A binder for this site on the eukaryotic small ribosomal subunit protein uS10 faces a mixed chemical problem. The exposed β-strands carry nonpolar side chains that favor burial, but among them lie arginines, lysines and backbone groups that need water or a polar partner.

Target sequence: MAYVKKDKATPLEKQTVRVTISSRNPKAAESVTSTFLSRAREEKVTVRGPVRLPTRTLKITTRKTPCGNGTNTWDTFELKIYKRIMDLEAPADKVKTISGFIIDPGVHVAITIPDRS

The starting design is a 66-residue minibinder with three helices: GPGKVEFPPEGLRQMRRELREELEQDPDFYDDLKIGIRETFSEDMREGVLQMAEELYEEIMEELNQ

The predicted pose of the binder on its target:
Amino acid sequence: MAYVKKDKATPLEKQTVRVTISSRNPKAAESVTSTFLSRAREEKVTVRGPVRLPTRTLKITTRKTPCGNGTNTWDTFELKIYKRIMDLEAPADKVKTISGFIIDPGVHVAITIPDRS
Amino acid sequence: GPGKVEFPPEGLRQMRRELREELEQDPDFYDDLKIGIRETFSEDMREGVLQMAEELYEEIMEELNQ
Repeated sequence: MAYVKKDKATPLEKQTVRVTISSRNPKAAESVTSTFLSRAREEKVTVRGPVRLPTRTLKITTRKTPCGNGTNTWDTFELKIYKRIMDLEAPADKVKTISGFIIDPGVHVAITIPDRS
Repeated sequence: GPGKVEFPPEGLRQMRRELREELEQDPDFYDDLKIGIRETFSEDMREGVLQMAEELYEEIMEELNQ
């Protein structure tokens, strides 16, 4: 049953909401993703995904040159960012309920509406 | 005490290319980069690496805004 939408946000209309989960720790990202999935199923929300996005990698090359008479070797560090997305078909109030848990440290979660903005 | 960090020119050029590619696709990548640097590098090196990353970020964003 559809409710009449007011000029102000009406949480009863279903809309597609994209959850983007990113972290340097792939296990933490999977844990948060699994928690979102579990809570969405408890709320009987249609879920599409999760999908693994390409891992983002940045290389940083450094050395400690001014630390005296040490060796002149360069260290290369790889920073990897793991990303997952899922789409939820739910009204805004259910999205707030699904996202109302303590997120693991080091995990970034973004909830967006996948239109052009 | 704080150690000084040196970045070889070829490494900086490579990092700039990679960072620009990421920022073109996702400007919020810089926030993830800062977190990653803080967790990867010791306190001795962290400030120097963060300063380098900020300089690259500012240069890249200025180029992308032209």

All structures and binding outcomes described here are computed predictions, and none comes from an assay. Each mutant is made from, and compared with, the best design so far, called the incumbent.

Mutant 1, M15->I in helix 1 with L33->M in helix 2, is predicted to be harmless but brings no gain, so the start remains the incumbent. Binder I15 keeps target I60 and loses L58, while binder M33 keeps target L58 and loses L79. Both side chains remain nonpolar, which may preserve enough cover for this patch.

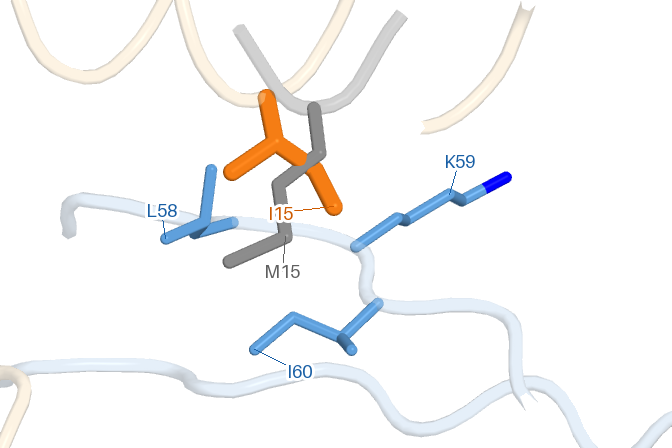
M15->I beside target L58, K59 and I60, with the old side chain gray, the new one orange and target residues blue. Throughout, dashed lines are the polar contacts of just the one model drawn; the discussion ignores those that don't recur across predictions.

Mutant 2 pairs Q14->Y in helix 1 with F41->L in the loop after helix 2, and is expected to reduce affinity. In the incumbent, Q14 only grazes target K59, whereas F41 rests against target I60, T62 and F77. Leucine may fill that space poorly, but the mutant cannot be placed reliably on the target.

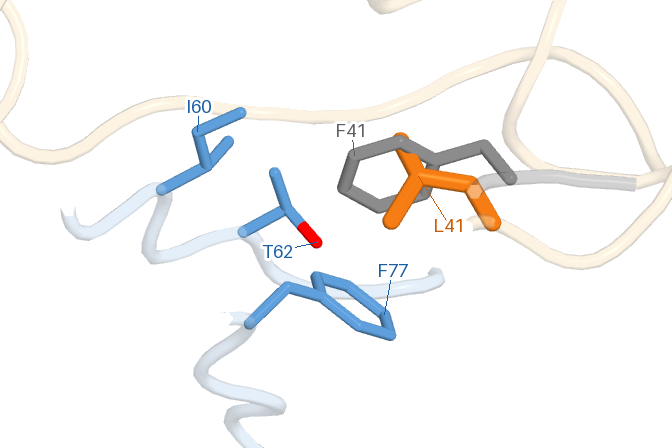
F41->L with target I60, T62 and F77.

Mutant 3 carries K4->R and V5->L in the N-terminal loop. Predicted affinity is essentially unchanged, and the incumbent stays. Position 4 goes from glancing contact to backbone hydrogen bonding with target T65, and position 5 shifts from target T62 to K64. Binder M15 and L33 both lose target L58, perhaps offsetting the new bonds.

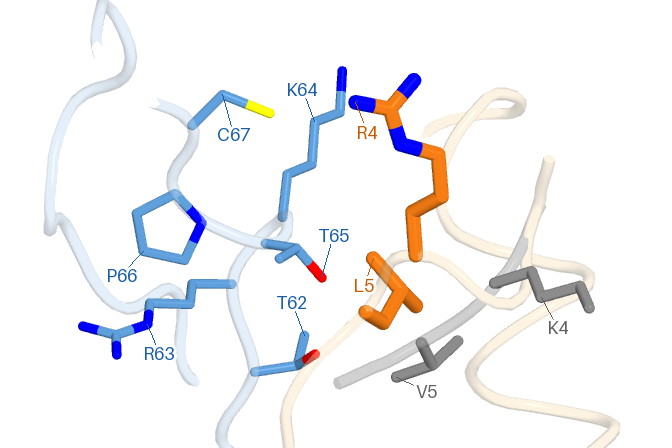
K4->R and V5->L along target T62 to C67.

In mutant 4, K4->Y and F7->R in the same loop are predicted to be harmful. No dependable binding geometry emerges. Binder K4 has little contact to lose, but F7 lies against target T62, and an arginine there may be unwelcome near the basic target residues R63 and K64.

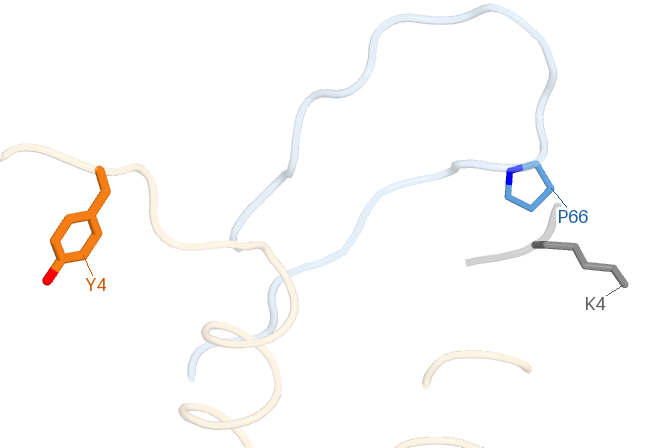
K4->Y near target P66, with the mutant overlaid on the incumbent's pose.

Mutant 5 combines K4->G in that loop with G36->A in helix 2, and is expected to enhance affinity greatly. Binder G4 forms backbone hydrogen bonds with target T65, which lysine only brushes. Binder A36 meets target R24 and I81, where glycine scarcely reaches R24, and may also steady the helix. Nearby, binder F29 trades target L58 for R56, D32 gains a salt bridge to target K83, I35 reaches target H108, and L33 loses target L79. The mutations' effects cannot be separated, and both enter the new incumbent.

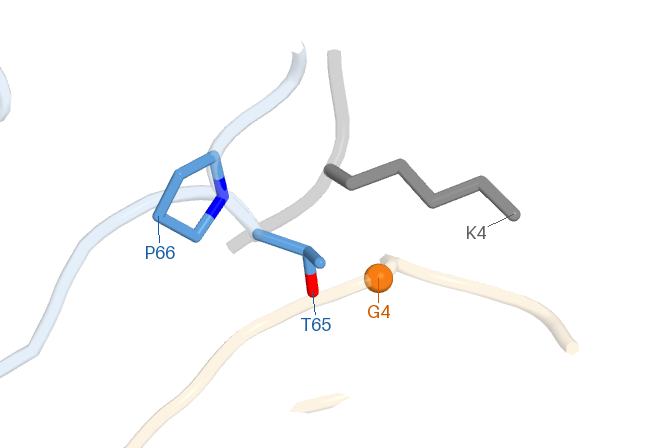
K4->G beside target T65 and P66.

Mutant 6, with F41->I and D44->W in the loop after helix 2, is predicted to be very harmful. It removes both the ring that lies on target I60, T62 and F77 and the carboxylate that pairs with target K64. Either loss could matter, and the modelled complex is too uncertain to show what replaces them.

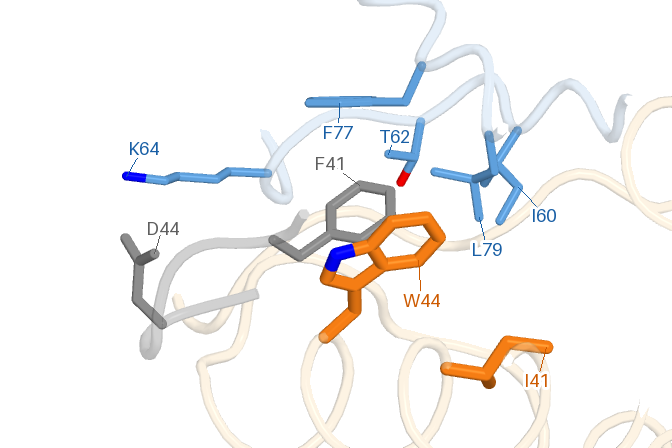
D44->W and F41->I overlaid on the incumbent's pose, with target I60, T62, K64, F77 and L79.

For mutant 7, F7->V in the N-terminal loop with E18->D in helix 1, a large reduction in affinity is expected. Binder F7 normally contacts target T62, while E18 lies on target L58 and hydrogen bonds to the K59 backbone. The shorter replacements may not reach, although no trustworthy structure confirms this.

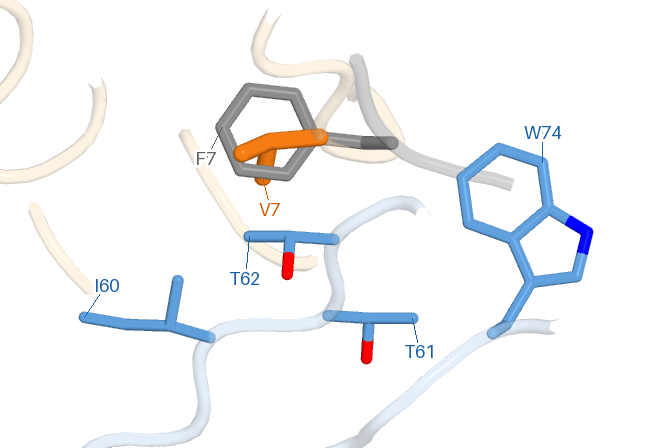
F7->V with target I60, T61, T62 and W74.

Mutant 8 makes the loop mutations P8->R and F41->M, together predicted to be very harmful. Binder R8 retains proline's contacts with target T61 and W74 and adds a backbone hydrogen bond to T61. Binder M41, however, keeps target F77 without I60 or T62, suggesting that a flexible chain substitutes poorly for the ring. Binder D32 also loses its salt bridge.

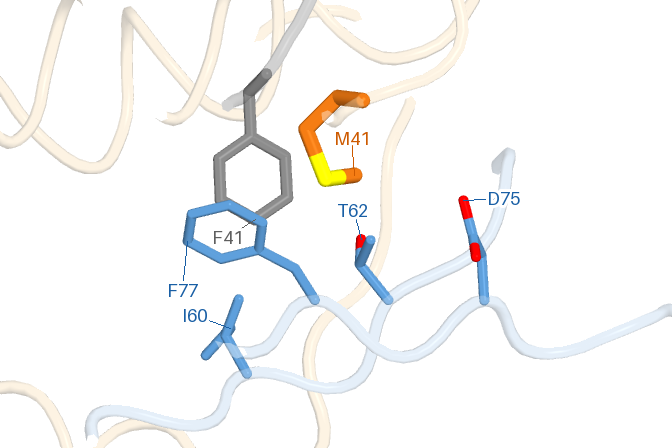
F41->M with target I60, T62, D75 and F77.

Mutant 9 has L19->F in helix 1 with I35->S and E39->D in helix 2, and is expected to reduce affinity sharply. Position 19 remains marginal to target L58, S35 gives up target H108, and D39 lacks glutamate's salt bridge to target R24. Binder D32 also leaves target I81 and K83, so the shorter side chains may loosen helix 2 more widely.

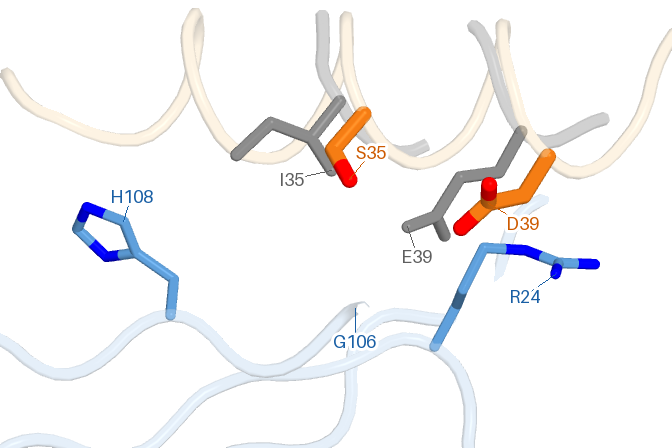
E39->D and I35->S with target R24, G106 and H108.

In mutant 10, P8->S in the N-terminal loop accompanies M45->Y in helix 3, and the pair is predicted to be harmful. Binder Y45 keeps target R63 and K64, adding T62 and a hydrogen bond to D75. These gains may be outweighed as binder S8 loses target T61, M15 loses target L58 and I37 loses target I60.

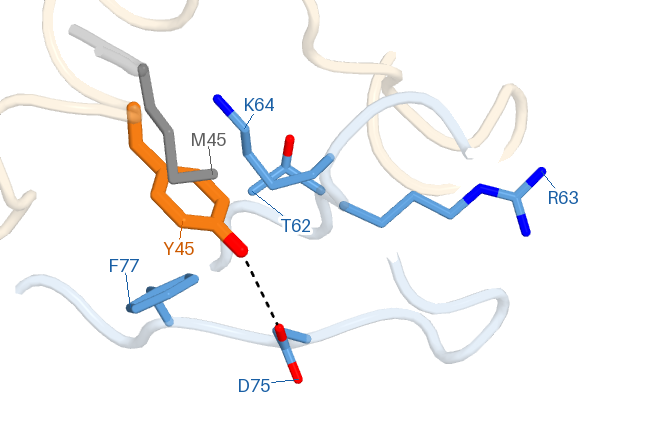
M45->Y with target T62, R63, K64, D75 and F77.

Mutant 11, V5->P in the N-terminal loop with A36->L in helix 2, is expected to reduce affinity greatly. Position 5 stays peripheral, and L36 touches target R24 and I81 as alanine does. Yet binder F29 loses target R56, and D32 loses target I81 and K83. Leucine may wedge the helix away, or proline may constrain the loop unfavorably.

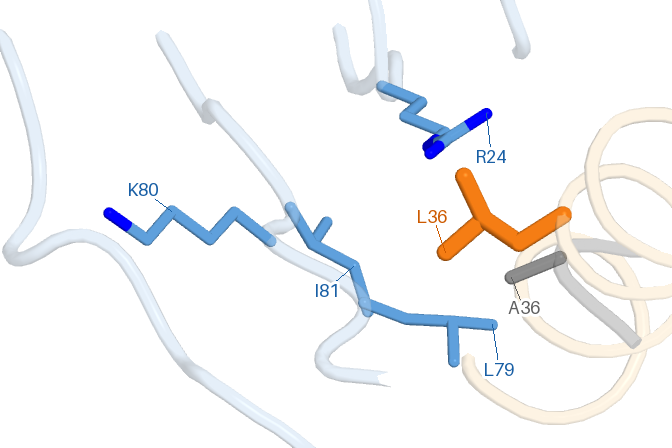
A36->L with target R24, L79, K80 and I81.

Mutant 12 joins E18->D in helix 1 to M45->Y in helix 3 and is predicted to be harmful. Binder D18 still touches target L58 but loses the hydrogen bond to the K59 backbone, plausibly because it is one methylene shorter. Tyrosine again adds target T62 without a net benefit for the mutant.

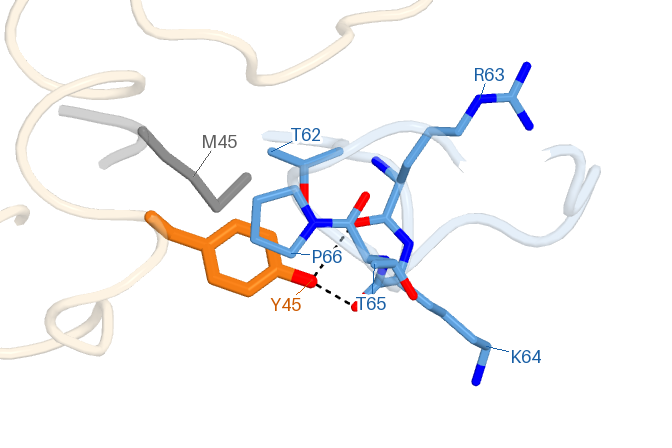
M45->Y along target T62 to P66.

Mutant 13 combines P8->K in the N-terminal loop with M15->F and E22->N in helix 1, and is predicted to be helpful. Binder K8 adds a backbone hydrogen bond to target T61, and N22 replaces a salt bridge to target R56 with a hydrogen bond. Binder F15 covers target L58 and I60 as methionine does, perhaps more fully, although binder I37 and V49 lose target I60. All three mutations pass into the incumbent.

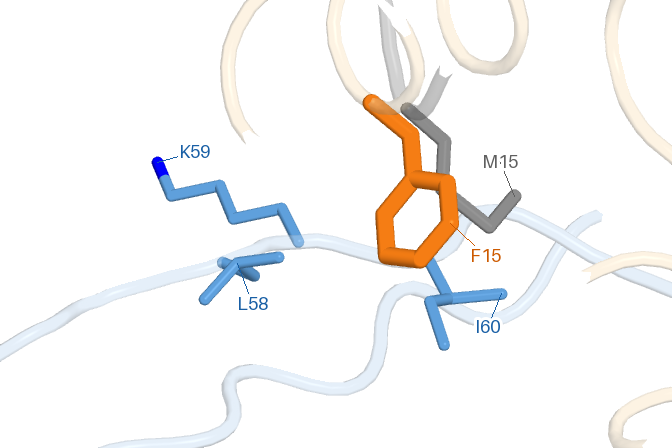
M15->F with target L58, K59 and I60.

In mutant 14, the reversion K8->P comes with L56->F in helix 3, and together they are expected to enhance affinity. Proline, lacking an amide hydrogen, gives up the backbone bond but keeps target T61 and W74, and may stiffen the loop. Binder position 56 has no stable target contact before or after, so contacts do not explain its role. Elsewhere, binder N22 moves its hydrogen bond to the target T57 backbone, Q25 meets target R56, and I37 regains target I60. This mutant becomes the incumbent.

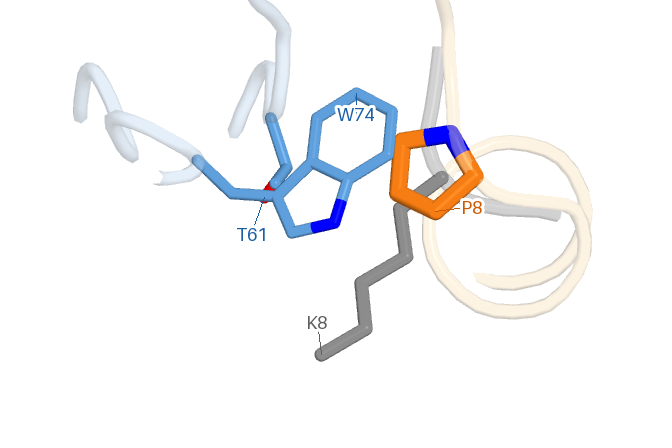
K8->P with target T61 and W74.

Mutant 15 carries F29->V and D32->L in helix 2 and F41->H in the following loop, a set predicted to be very harmful. Binder V29 keeps target I81 but loses R56 and L58, and binder H41 retains only target F77. Binder L32 touches target S22 and H108 but cannot reproduce aspartate's bonds to target S22 and K83. Both packing and polar pairing probably suffer.

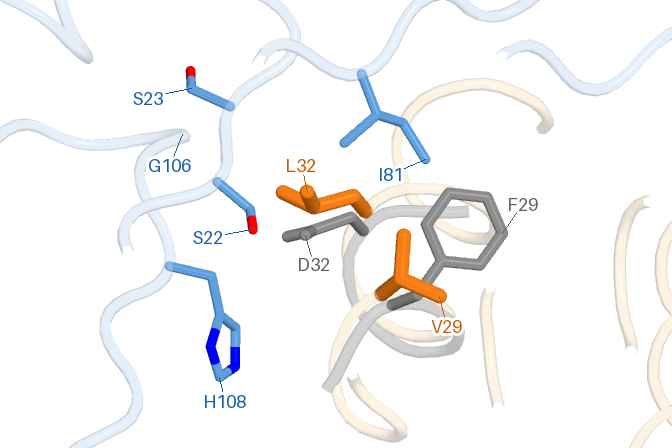
D32->L and F29->V near target S22, I81 and H108, with the incumbent overlaid on the mutant's pose.

Mutant 16, with D26->Q in the loop before helix 2, D32->K within that helix and M45->W in helix 3, is expected to reduce affinity severely. Its placement is unresolved. Both aspartates pair with target K83 in the incumbent, so lysine could turn attraction into repulsion, while tryptophan may crowd methionine's place against target R63 and K64.

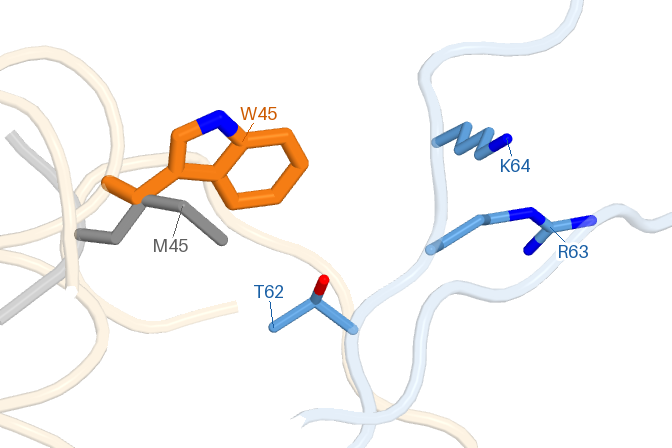
M45->W with target T62, R63 and K64.

Mutant 17 makes the loop mutations V5->Y and D26->W and is predicted to be very harmful. Binder Y5 settles against target K64, which valine only skims, and W26 exchanges the salt bridge with target K83 for contact with target L53. Binder N22 also loses its bond to target T57. The added bulk apparently does not repay these polar losses.

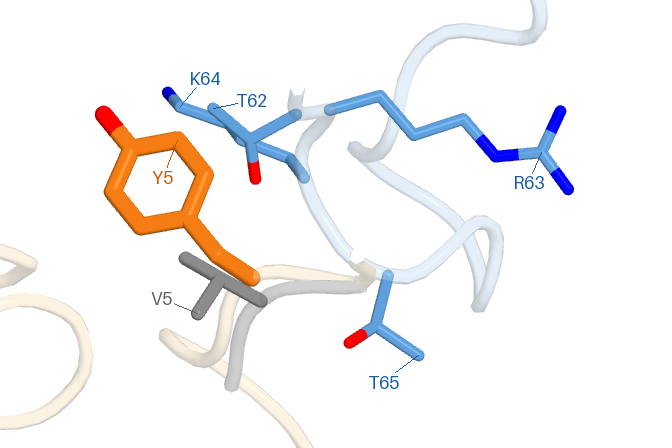
V5->Y along target T62 to T65.

The best design overall is mutant 14, which carries K4->G, M15->F, E22->N, G36->A and L56->F and is predicted to bind far better than the start.

Its sequence: GPGGVEFPPEGLRQFRRELRENLEQDPDFYDDLKIAIRETFSEDMREGVLQMAEEFYEEIMEELNQ

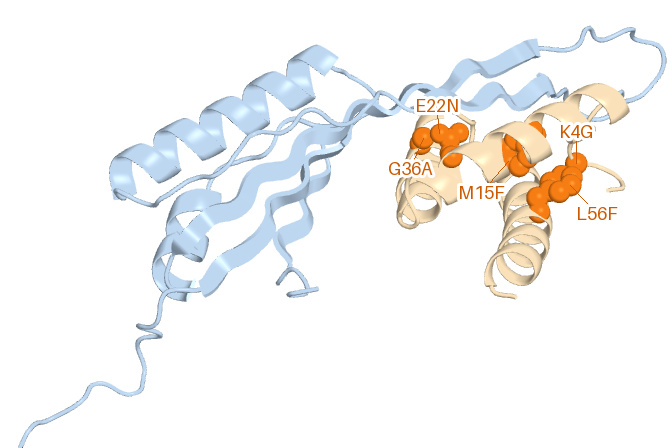
The final complex, with the target pale blue, the binder pale orange and side chains that differ from the start as orange spheres.

The predictions favor a binder that covers target L58, I60, F77 and I81 with nonpolar side chains: its own aromatic F15, F29 and F41, supported by L33, I37 and V49. Around them, acidic groups should meet the target's basic ones, with binder E6 at target R63, D26 and D32 at target K83, E39 at target R24 and D44 at target K64. Binder G4, E6, E18 and N22 hydrogen bond to the target backbone, while P8 rests on target W74 and a small A36 fits against target R24.

The predictions disfavor replacing binder F7 or F41, shortening E18 or E39, removing the interface aspartates, and placing leucine at position 36 or a large aromatic at position 45. Because every mutant changes more than one residue, these preferences are inferences from combinations.